The target is stage V sporulation protein S from Streptomyces.

Target sequence: MGTDNGNEKVFRVGTNTPTKELGSAIAHAIYDGKDVVIRAVGHGAIGQAGKGIAVAEGHAAKQAVRLKTNFGFFTTTMPDKKEVSGLLMRVGRD

Starting nanobody, numbered sequentially along the chain: QVQLVESGGGSVQAGGSLRLSCAASGSTFLIYVMGWFRQAPGKEREGVAALDTDDGSTYYADSVKGRFTVSLDNAKNTVYLQMNSLKPEDTALYYCAAETNFSDEELPPGKYDYWGQGTQVTVSA

Computed backbone of the complex, before any changes:
Amino acid sequence: MGTDNGNEKVFRVGTNTPTKELGSAIAHAIYDGKDVVIRAVGHGAIGQAGKGIAVAEGHAAKQAVRLKTNFGFFTTTMPDKKEVSGLLMRVGRD
Amino acid sequence: QVQLVESGGGSVQAGGSLRLSCAASGSTFLIYVMGWFRQAPGKEREGVAALDTDDGSTYYADSVKGRFTVSLDNAKNTVYLQMNSLKPEDTALYYCAAETNFSDEELPPGKYDYWGQGTQVTVSA
Repeated sequence: MGTDNGNEKVFRVGTNTPTKELGSAIAHAIYDGKDVVIRAVGHGAIGQAGKGIAVAEGHAAKQAVRLKTNFGFFTTTMPDKKEVSGLLMRVGRD
Repeated sequence: QVQLVESGGGSVQAGGSLRLSCAASGSTFLIYVMGWFRQAPGKEREGVAALDTDDGSTYYADSVKGRFTVSLDNAKNTVYLQMNSLKPEDTALYYCAAETNFSDEELPPGKYDYWGQGTQVTVSA
């Protein structure tokens, strides 16, 4: 057991997350067999996540690997104690 | 990969102050939480303070609230621990740590995957 508890790599993506480095980190986690989870709140962060995933696709293509992304929602509490919703993106091999 | 280097430890009399520094290098965009931990001889390592690198939220152990302040200098990728009103029971080896696999837990040490070498703080009565 432990695959779900110890096998996830969770990225928290923000508006300023560097997309090239994010893409490399995503691809590396995929190569390591991790279950990649990306959390992003708001349009800016979601855009950076999408760009990062696109960069990871480019890396994966060099290894003849295709990726797929499944989208969901999550809820978290901001520092002002208000609940907000964000996108949860699970990236894996196609 | 992330590397963390602490500095600023030393000896001080009770009531004194010290400021610890932790310089982060490498893939620093992966650091979601910076934490300070300490371990006294014969005791378990315990969380002291933590800072969320995105929104600047801070978290403190009850034993240090009001005396210790954690802060971040983004330009230098350096987190600080300002320790005021020091007591002999604050004597310990202090470690900086980074959480790069995001979680909602800030003080438990099991969620931190990169650690510094530690810097000694000794507070004499």

All structures, and all gains, losses and unchanged results described here, are computed rather than measured.

The first step applies p.Asp52Trp to CDR2 of the starting nanobody, which serves as the template, and predicted affinity decreases sharply. Binder Asp52 forms a salt bridge with target Arg12, whereas the variant cannot be placed reliably on the target. Tryptophan removes the complementary charge and adds a bulky ring, either of which could account for the loss. The template keeps Asp52.

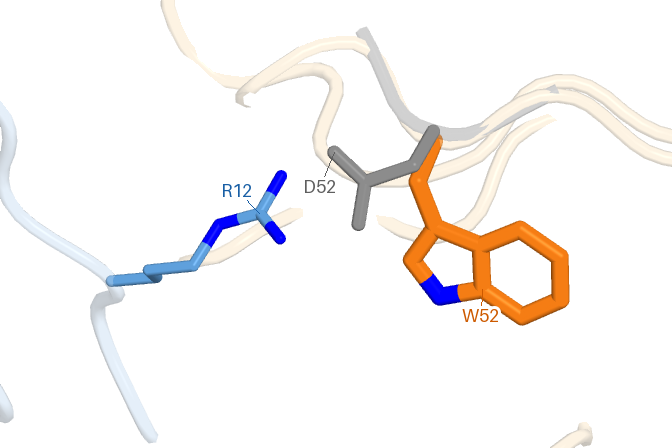
The p.Asp52Trp swap is overlaid on the template's pose beside target Arg12, with the old side chain gray, the new one orange and the target blue. Each close-up shows one of several predicted models, with close polar atoms joined by dashes; only those that persist from model to model count as bonds in the text.

With p.Leu30Pro in CDR1, the nanobody is predicted to bind far more weakly. Leu30 rests against target Phe11, and no dependable binding mode emerges once it is replaced. Proline probably gives up that hydrophobic contact while also restricting the loop's backbone, and the swap is discarded.

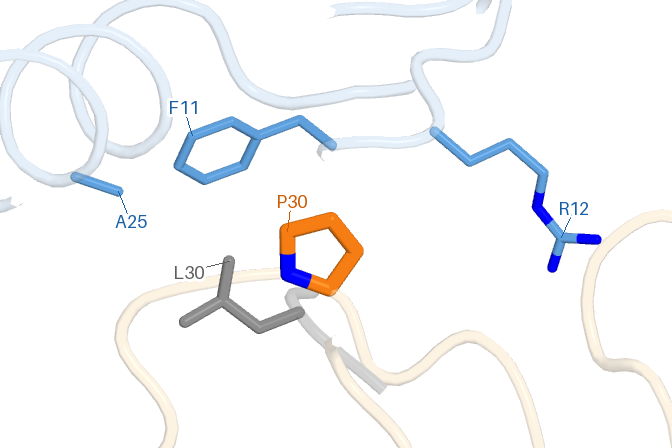
The p.Leu30Pro swap is superimposed on the template's pose near target Phe11, Arg12 and Ala25.

The CDR3 pair p.Asn101Asp and p.Lys111Gly is far inferior by the score. In the template, Asn101 hydrogen-bonds to the backbone of target Glu8 and Val10 and lies against target Lys9, while binder Lys111 has no stable partner. The variant's placement is uncertain. Aspartate lacks the amide that lets asparagine donate hydrogen bonds, a plausible cause, although added flexibility from glycine may contribute. Neither swap is kept.

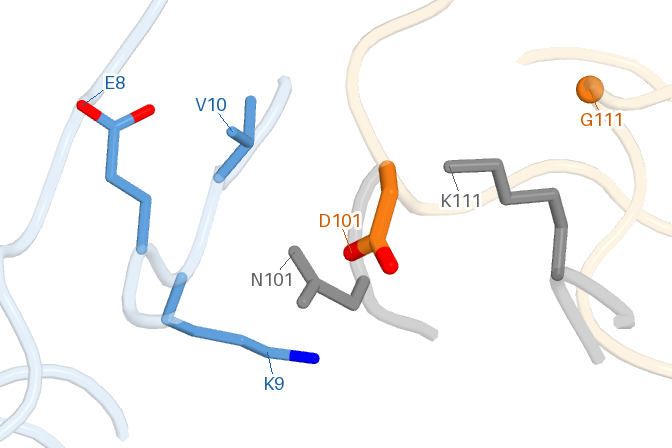
The p.Asn101Asp and p.Lys111Gly swaps are shown with target Glu8, Lys9 and Val10.

Back in CDR2, p.Asp52Thr is predicted to impair binding severely. Threonine is small but cannot reproduce the salt bridge to target Arg12, and the complex is no longer well defined. Since small and large neutral replacements both fare badly, loss of the negative charge is the simplest shared explanation. Asp52 stays.

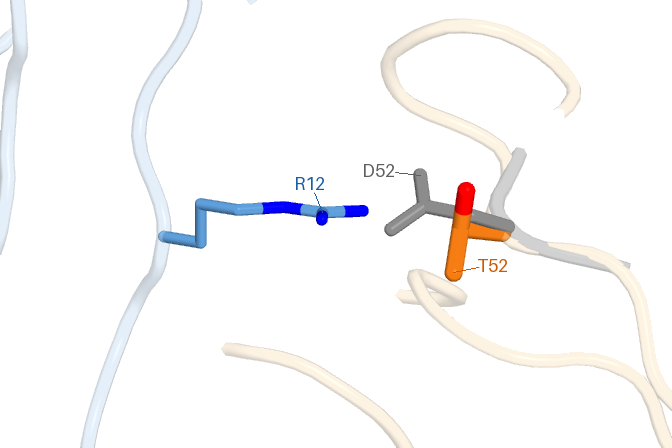
The p.Asp52Thr swap is laid onto the template's pose next to target Arg12.

Predicted affinity decreases with p.Thr28Pro in CDR1. Thr28 makes no persistent contact with the target and the variant has no reliable pose, so contacts do not explain the result. Proline may distort the loop that presents binder Phe29 and Leu30. The template is unchanged.

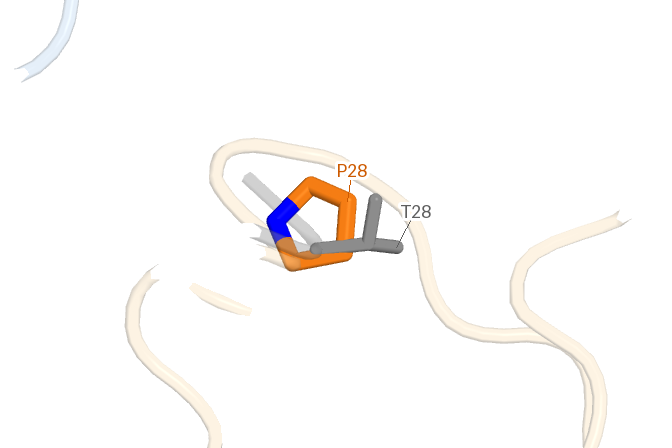
The site of p.Thr28Pro is shown, with no target residue near enough to draw.

The next step, p.Thr53Phe in CDR2, produces a large decrease in predicted affinity. Thr53 only grazes target Arg12, and the phenylalanine variant finds no convincing position on the target. With so little direct contact to lose, the larger ring may instead crowd the neighboring salt bridge or reshape the loop. Thr53 is retained.

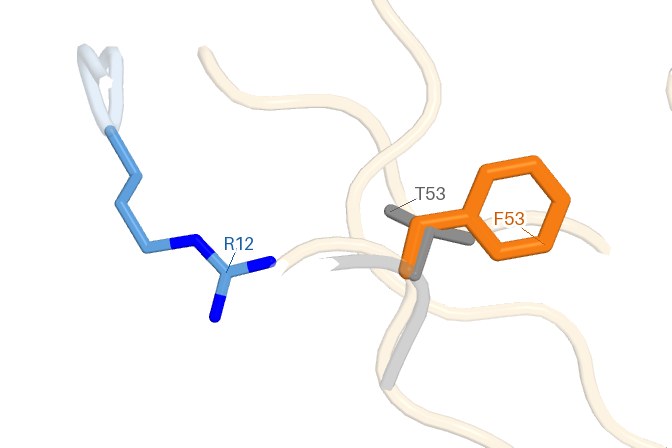
The p.Thr53Phe swap appears on the template's pose with target Arg12.

A variant carrying p.Asp54Ser, also in CDR2, is predicted to bind more weakly. Asp54 has only marginal contact with target Arg12, and the serine's contacts cannot be assigned. An acidic residue near the arginine may provide useful attraction even without a salt bridge. The swap is not adopted.

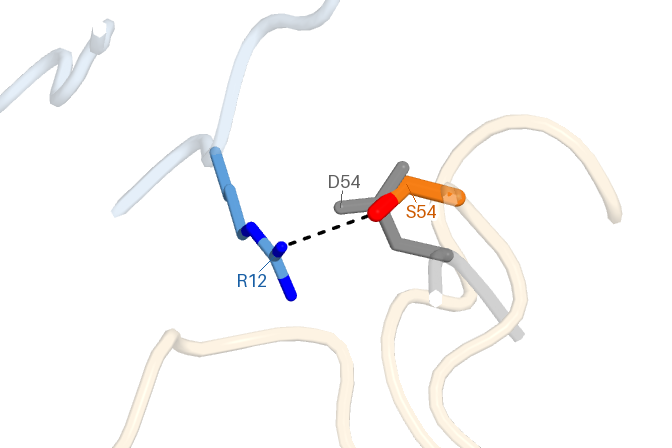
The p.Asp54Ser swap is drawn beside target Arg12.

In CDR1, p.Phe29Tyr is inferior to the template by the score. Phe29 sits against target Pro18 and the helix residues Glu21 and Leu22, while the tyrosine variant lacks a trustworthy pose. The only addition is a hydroxyl group, which suggests that this patch has little room for it or offers it no hydrogen-bond partner. Phe29 remains.

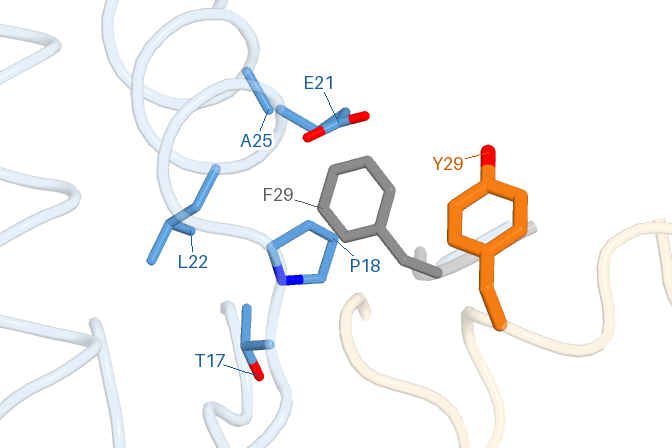
The p.Phe29Tyr swap is shown among target Thr17, Pro18, Glu21, Leu22 and Ala25.

Introducing p.Asn101Lys into CDR3 greatly decreases predicted affinity. The asparagine's hydrogen bonds to the backbone of target Glu8 and Val10 give way to an unresolved interface. Lysine is probably too long to reproduce that geometry, and it brings a positive charge close to target Lys9. The template keeps Asn101.

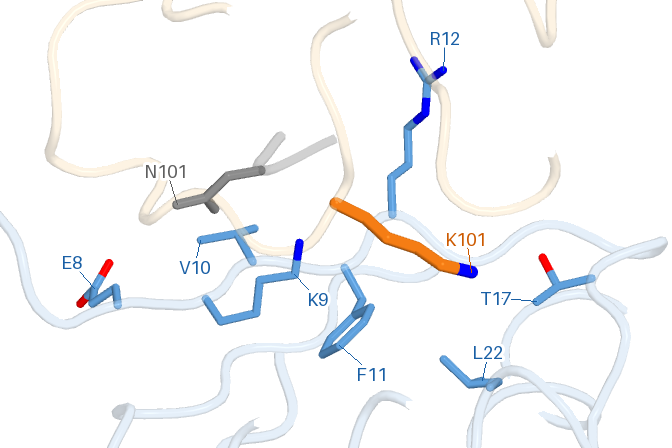
The p.Asn101Lys swap is overlaid on the template's pose, with target residues including Glu8, Lys9, Val10 and Phe11.

At the same position, p.Asn101Arg is predicted to bind much more weakly than the template and is set aside. Again no reliable complex forms in the model. Arginine is a capable hydrogen-bond donor, so donor groups alone appear insufficient: the backbone of target Glu8 and Val10 seems to need them at the reach of a short side chain.

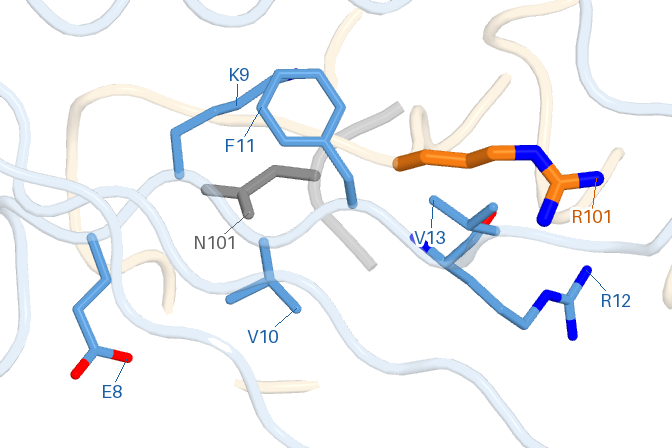
The p.Asn101Arg swap is placed on the template's pose alongside target Glu8 through Val13.

Combining p.Ser57Lys in CDR2 with p.Phe102Trp in CDR3 is predicted to impair binding. Ser57 only brushes target Pro79, whereas binder Phe102 shares a backbone hydrogen bond with target Val10 and nestles against target Val10, Arg12 and Arg39. The variant has no clear binding mode. The larger indole may fit this site poorly, but the two effects cannot be separated, and both swaps are dropped.

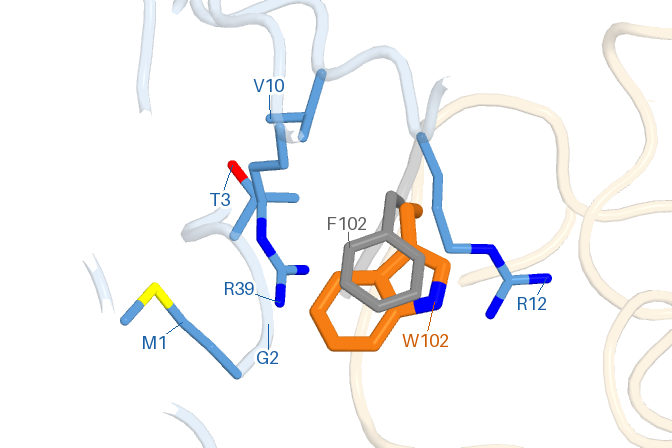
The p.Phe102Trp swap is shown with target residues including Val10, Arg12 and Arg39.

The single swap p.Asn101Tyr is far inferior by the score. The template's bonds to the backbone of target Glu8 and Val10 have no identifiable counterpart in the poorly defined variant. Tyrosine is uncharged, so positive charge cannot explain every loss at this position; the size and bonding pattern of the asparagine amide more likely matter. Asn101 again stays.

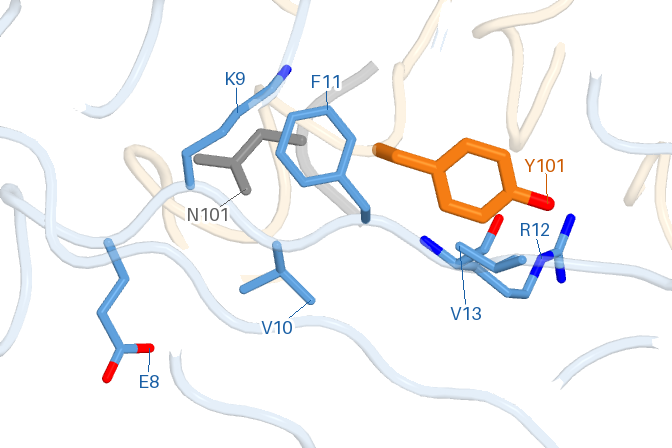
The p.Asn101Tyr swap is superimposed on the template's pose near target Glu8 through Val13.

When p.Asp55Gly in CDR2 accompanies p.Thr100Ser in CDR3, predicted affinity decreases. Asp55 has a glancing contact with target Pro79, and binder Thr100 hydrogen-bonds through its backbone to target Lys9. Serine could in principle keep that bond, and the variant's pose is uncertain, so the contacts offer no clear cause. Either swap might loosen its loop, and neither is carried forward.

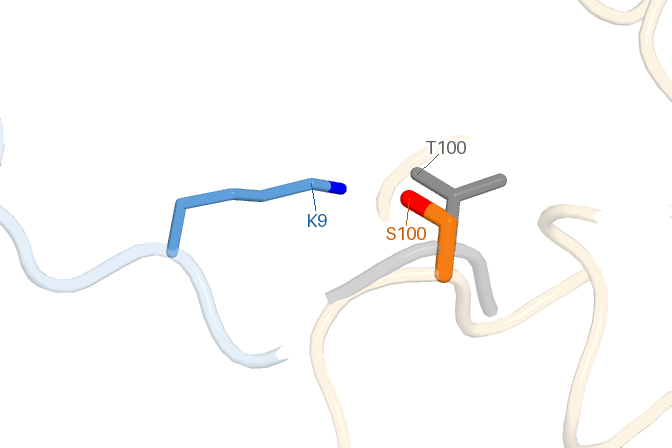
The p.Thr100Ser swap is drawn next to target Lys9.

With p.Glu99Gln in CDR3, predicted affinity increases. Neither glutamate nor glutamine contacts the target steadily here, but nearby binder Asn101 now lies against target Asn5 and hydrogen-bonds to it through both backbone and side chain. Removing the charge may let CDR3 settle closer to the target's N-terminal segment, which includes the acidic Asp4. This variant becomes the template.

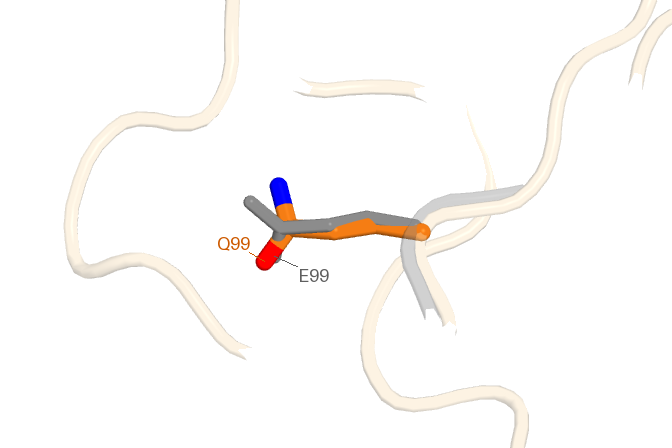
The site of p.Glu99Gln is shown, with no target residue within drawing range.

On this template, p.Tyr32Glu in CDR1 together with p.Asn101Tyr is predicted to impair binding greatly. Tyr32 lies against target Phe11 and Arg12 and exchanges hydrogen bonds with the latter. Binder Asn101 by now touches target Thr3 and Asn5 in addition to its strand partners. The variant cannot be positioned with confidence. Because p.Asn101Tyr alone already causes a large predicted loss, the cost of removing the Tyr32 ring is unknown. Both swaps are rejected.

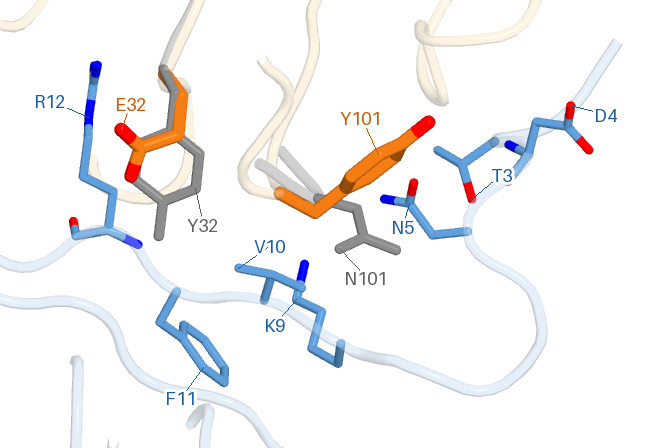
The p.Tyr32Glu and p.Asn101Tyr swaps are laid onto the template's pose with target Thr3 through Asn5 and Lys9 through Arg12.

The step pairing p.Ser57Arg in CDR2 with p.Gly110Ser in CDR3 yields a nanobody predicted to bind more tightly. Binder position 57 trades a faint contact with target Pro79 for an equally faint one with target Thr77. The backbone hydrogen bond from binder Gly110 to target Asp4 disappears, leaving Ser110 without a steady partner in this model, and binder Asn101 loses its backbone bond to target Asn5. These changes do not explain the gain, and neither swap can be credited alone. Both join Gln99 in the template.

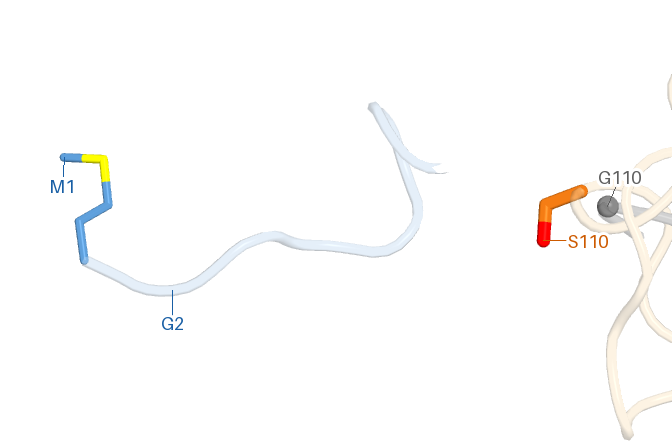
The p.Gly110Ser swap is shown near target Met1 and Gly2.

Predicted affinity decreases steeply with the adjacent CDR3 swaps p.Asn101His and p.Phe102Glu. The original residues hydrogen-bond to the target strand at Glu8 and Val10, with the phenyl ring against target Val10, Arg12 and Arg39. No credible pose replaces this arrangement. Glutamate might seem suited to two arginines, but it sacrifices aromatic packing, and histidine alters a position that has tolerated no replacement tried. Either could be responsible, and the template stands.

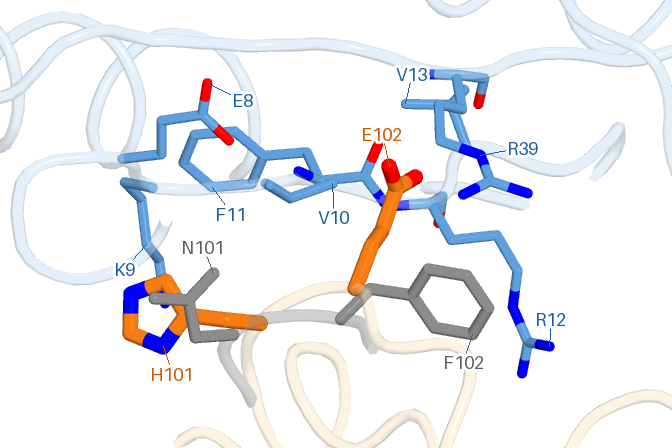
The p.Asn101His and p.Phe102Glu swaps are overlaid on the template's pose with target Glu8 through Val13 and Arg39.

Further along CDR3, p.Asp104Leu leaves predicted affinity essentially unchanged. Asp104 forms a salt bridge with target Arg39, which leucine scarcely reaches. This ion pair seems to contribute much less than the one made by binder Asp52, perhaps because water competes for its charges. With no advantage from the swap, the template keeps Asp104.

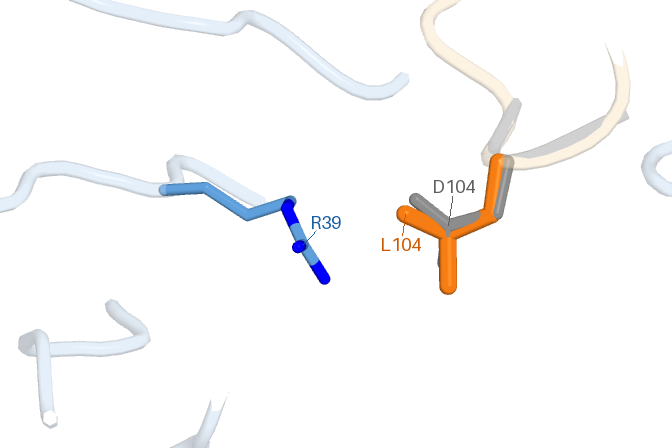
The p.Asp104Leu swap is drawn beside target Arg39.

The CDR3 swap p.Glu106Val is superior by the score and is adopted. Neither residue has a lasting contact with the target, so direct interactions do not account for the gain. Removing a negative charge or introducing a branched side chain may favor the loop's bound shape.

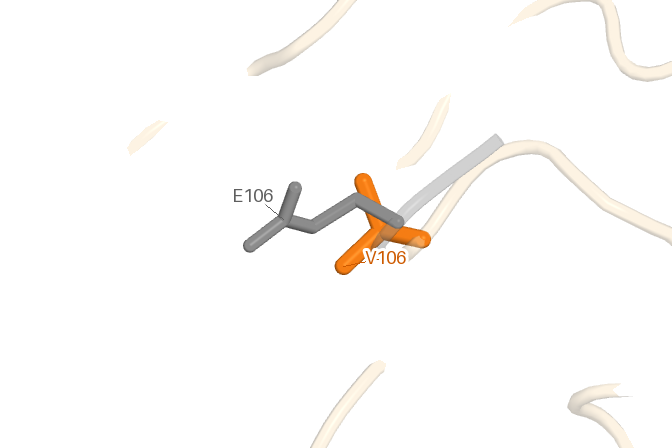
The site of p.Glu106Val is shown, with no target residue close enough to include.

The best design overall carries p.Ser57Arg, p.Glu99Gln, p.Glu106Val and p.Gly110Ser, and is predicted to bind far more tightly than the starting nanobody.

Final sequence: QVQLVESGGGSVQAGGSLRLSCAASGSTFLIYVMGWFRQAPGKEREGVAALDTDDGRTYYADSVKGRFTVSLDNAKNTVYLQMNSLKPEDTALYYCAAQTNFSDEVLPPSKYDYWGQGTQVTVSA

Its confidently modelled interface preserves the starting interactions and extends onto the target's N-terminal segment. Binder Asn101 hydrogen-bonds to target Thr3 and Asn5, and the backbone of binder Phe102 also bonds to that asparagine. Binder Ser110, unengaged when first introduced, now hydrogen-bonds to target Asp4, which also forms a salt bridge with binder Lys111. Binder Asp113 rests against target Thr3.

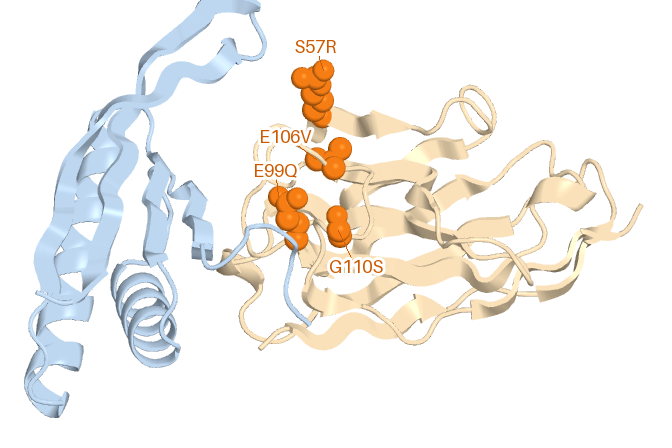
The whole final complex is shown with the target pale blue, the binder pale orange and the side chains that differ from the start as orange spheres.

For this target, the predictions favor a binder that holds the strand from Glu8 to Arg12 through backbone hydrogen bonds and closely fitted side chains. On the binder, that means a compact amide at Asn101 and a negative charge at Asp52, facing target Arg12. It also means an unsubstituted phenyl ring at Phe29 against the target helix and a hydrophobic Leu30 against target Phe11. The binder's aromatic Tyr32 and Phe102 and the backbone of Thr100 complete the modelled core, although these positions are changed only in paired swaps. The salt bridge from binder Asp104 appears dispensable.

The predictions disfavor long, bulky or charged residues at binder position 101, neutral replacements at 52 and 54, a large ring at 53, and proline at 28 or 30. The computed gains come from outside the core: neutral residues in place of the glutamates at 99 and 106, and Arg57 together with Ser110. The favored design therefore keeps the core intact and has a less acidic CDR3 that also reaches target Thr3, Asp4 and Asn5.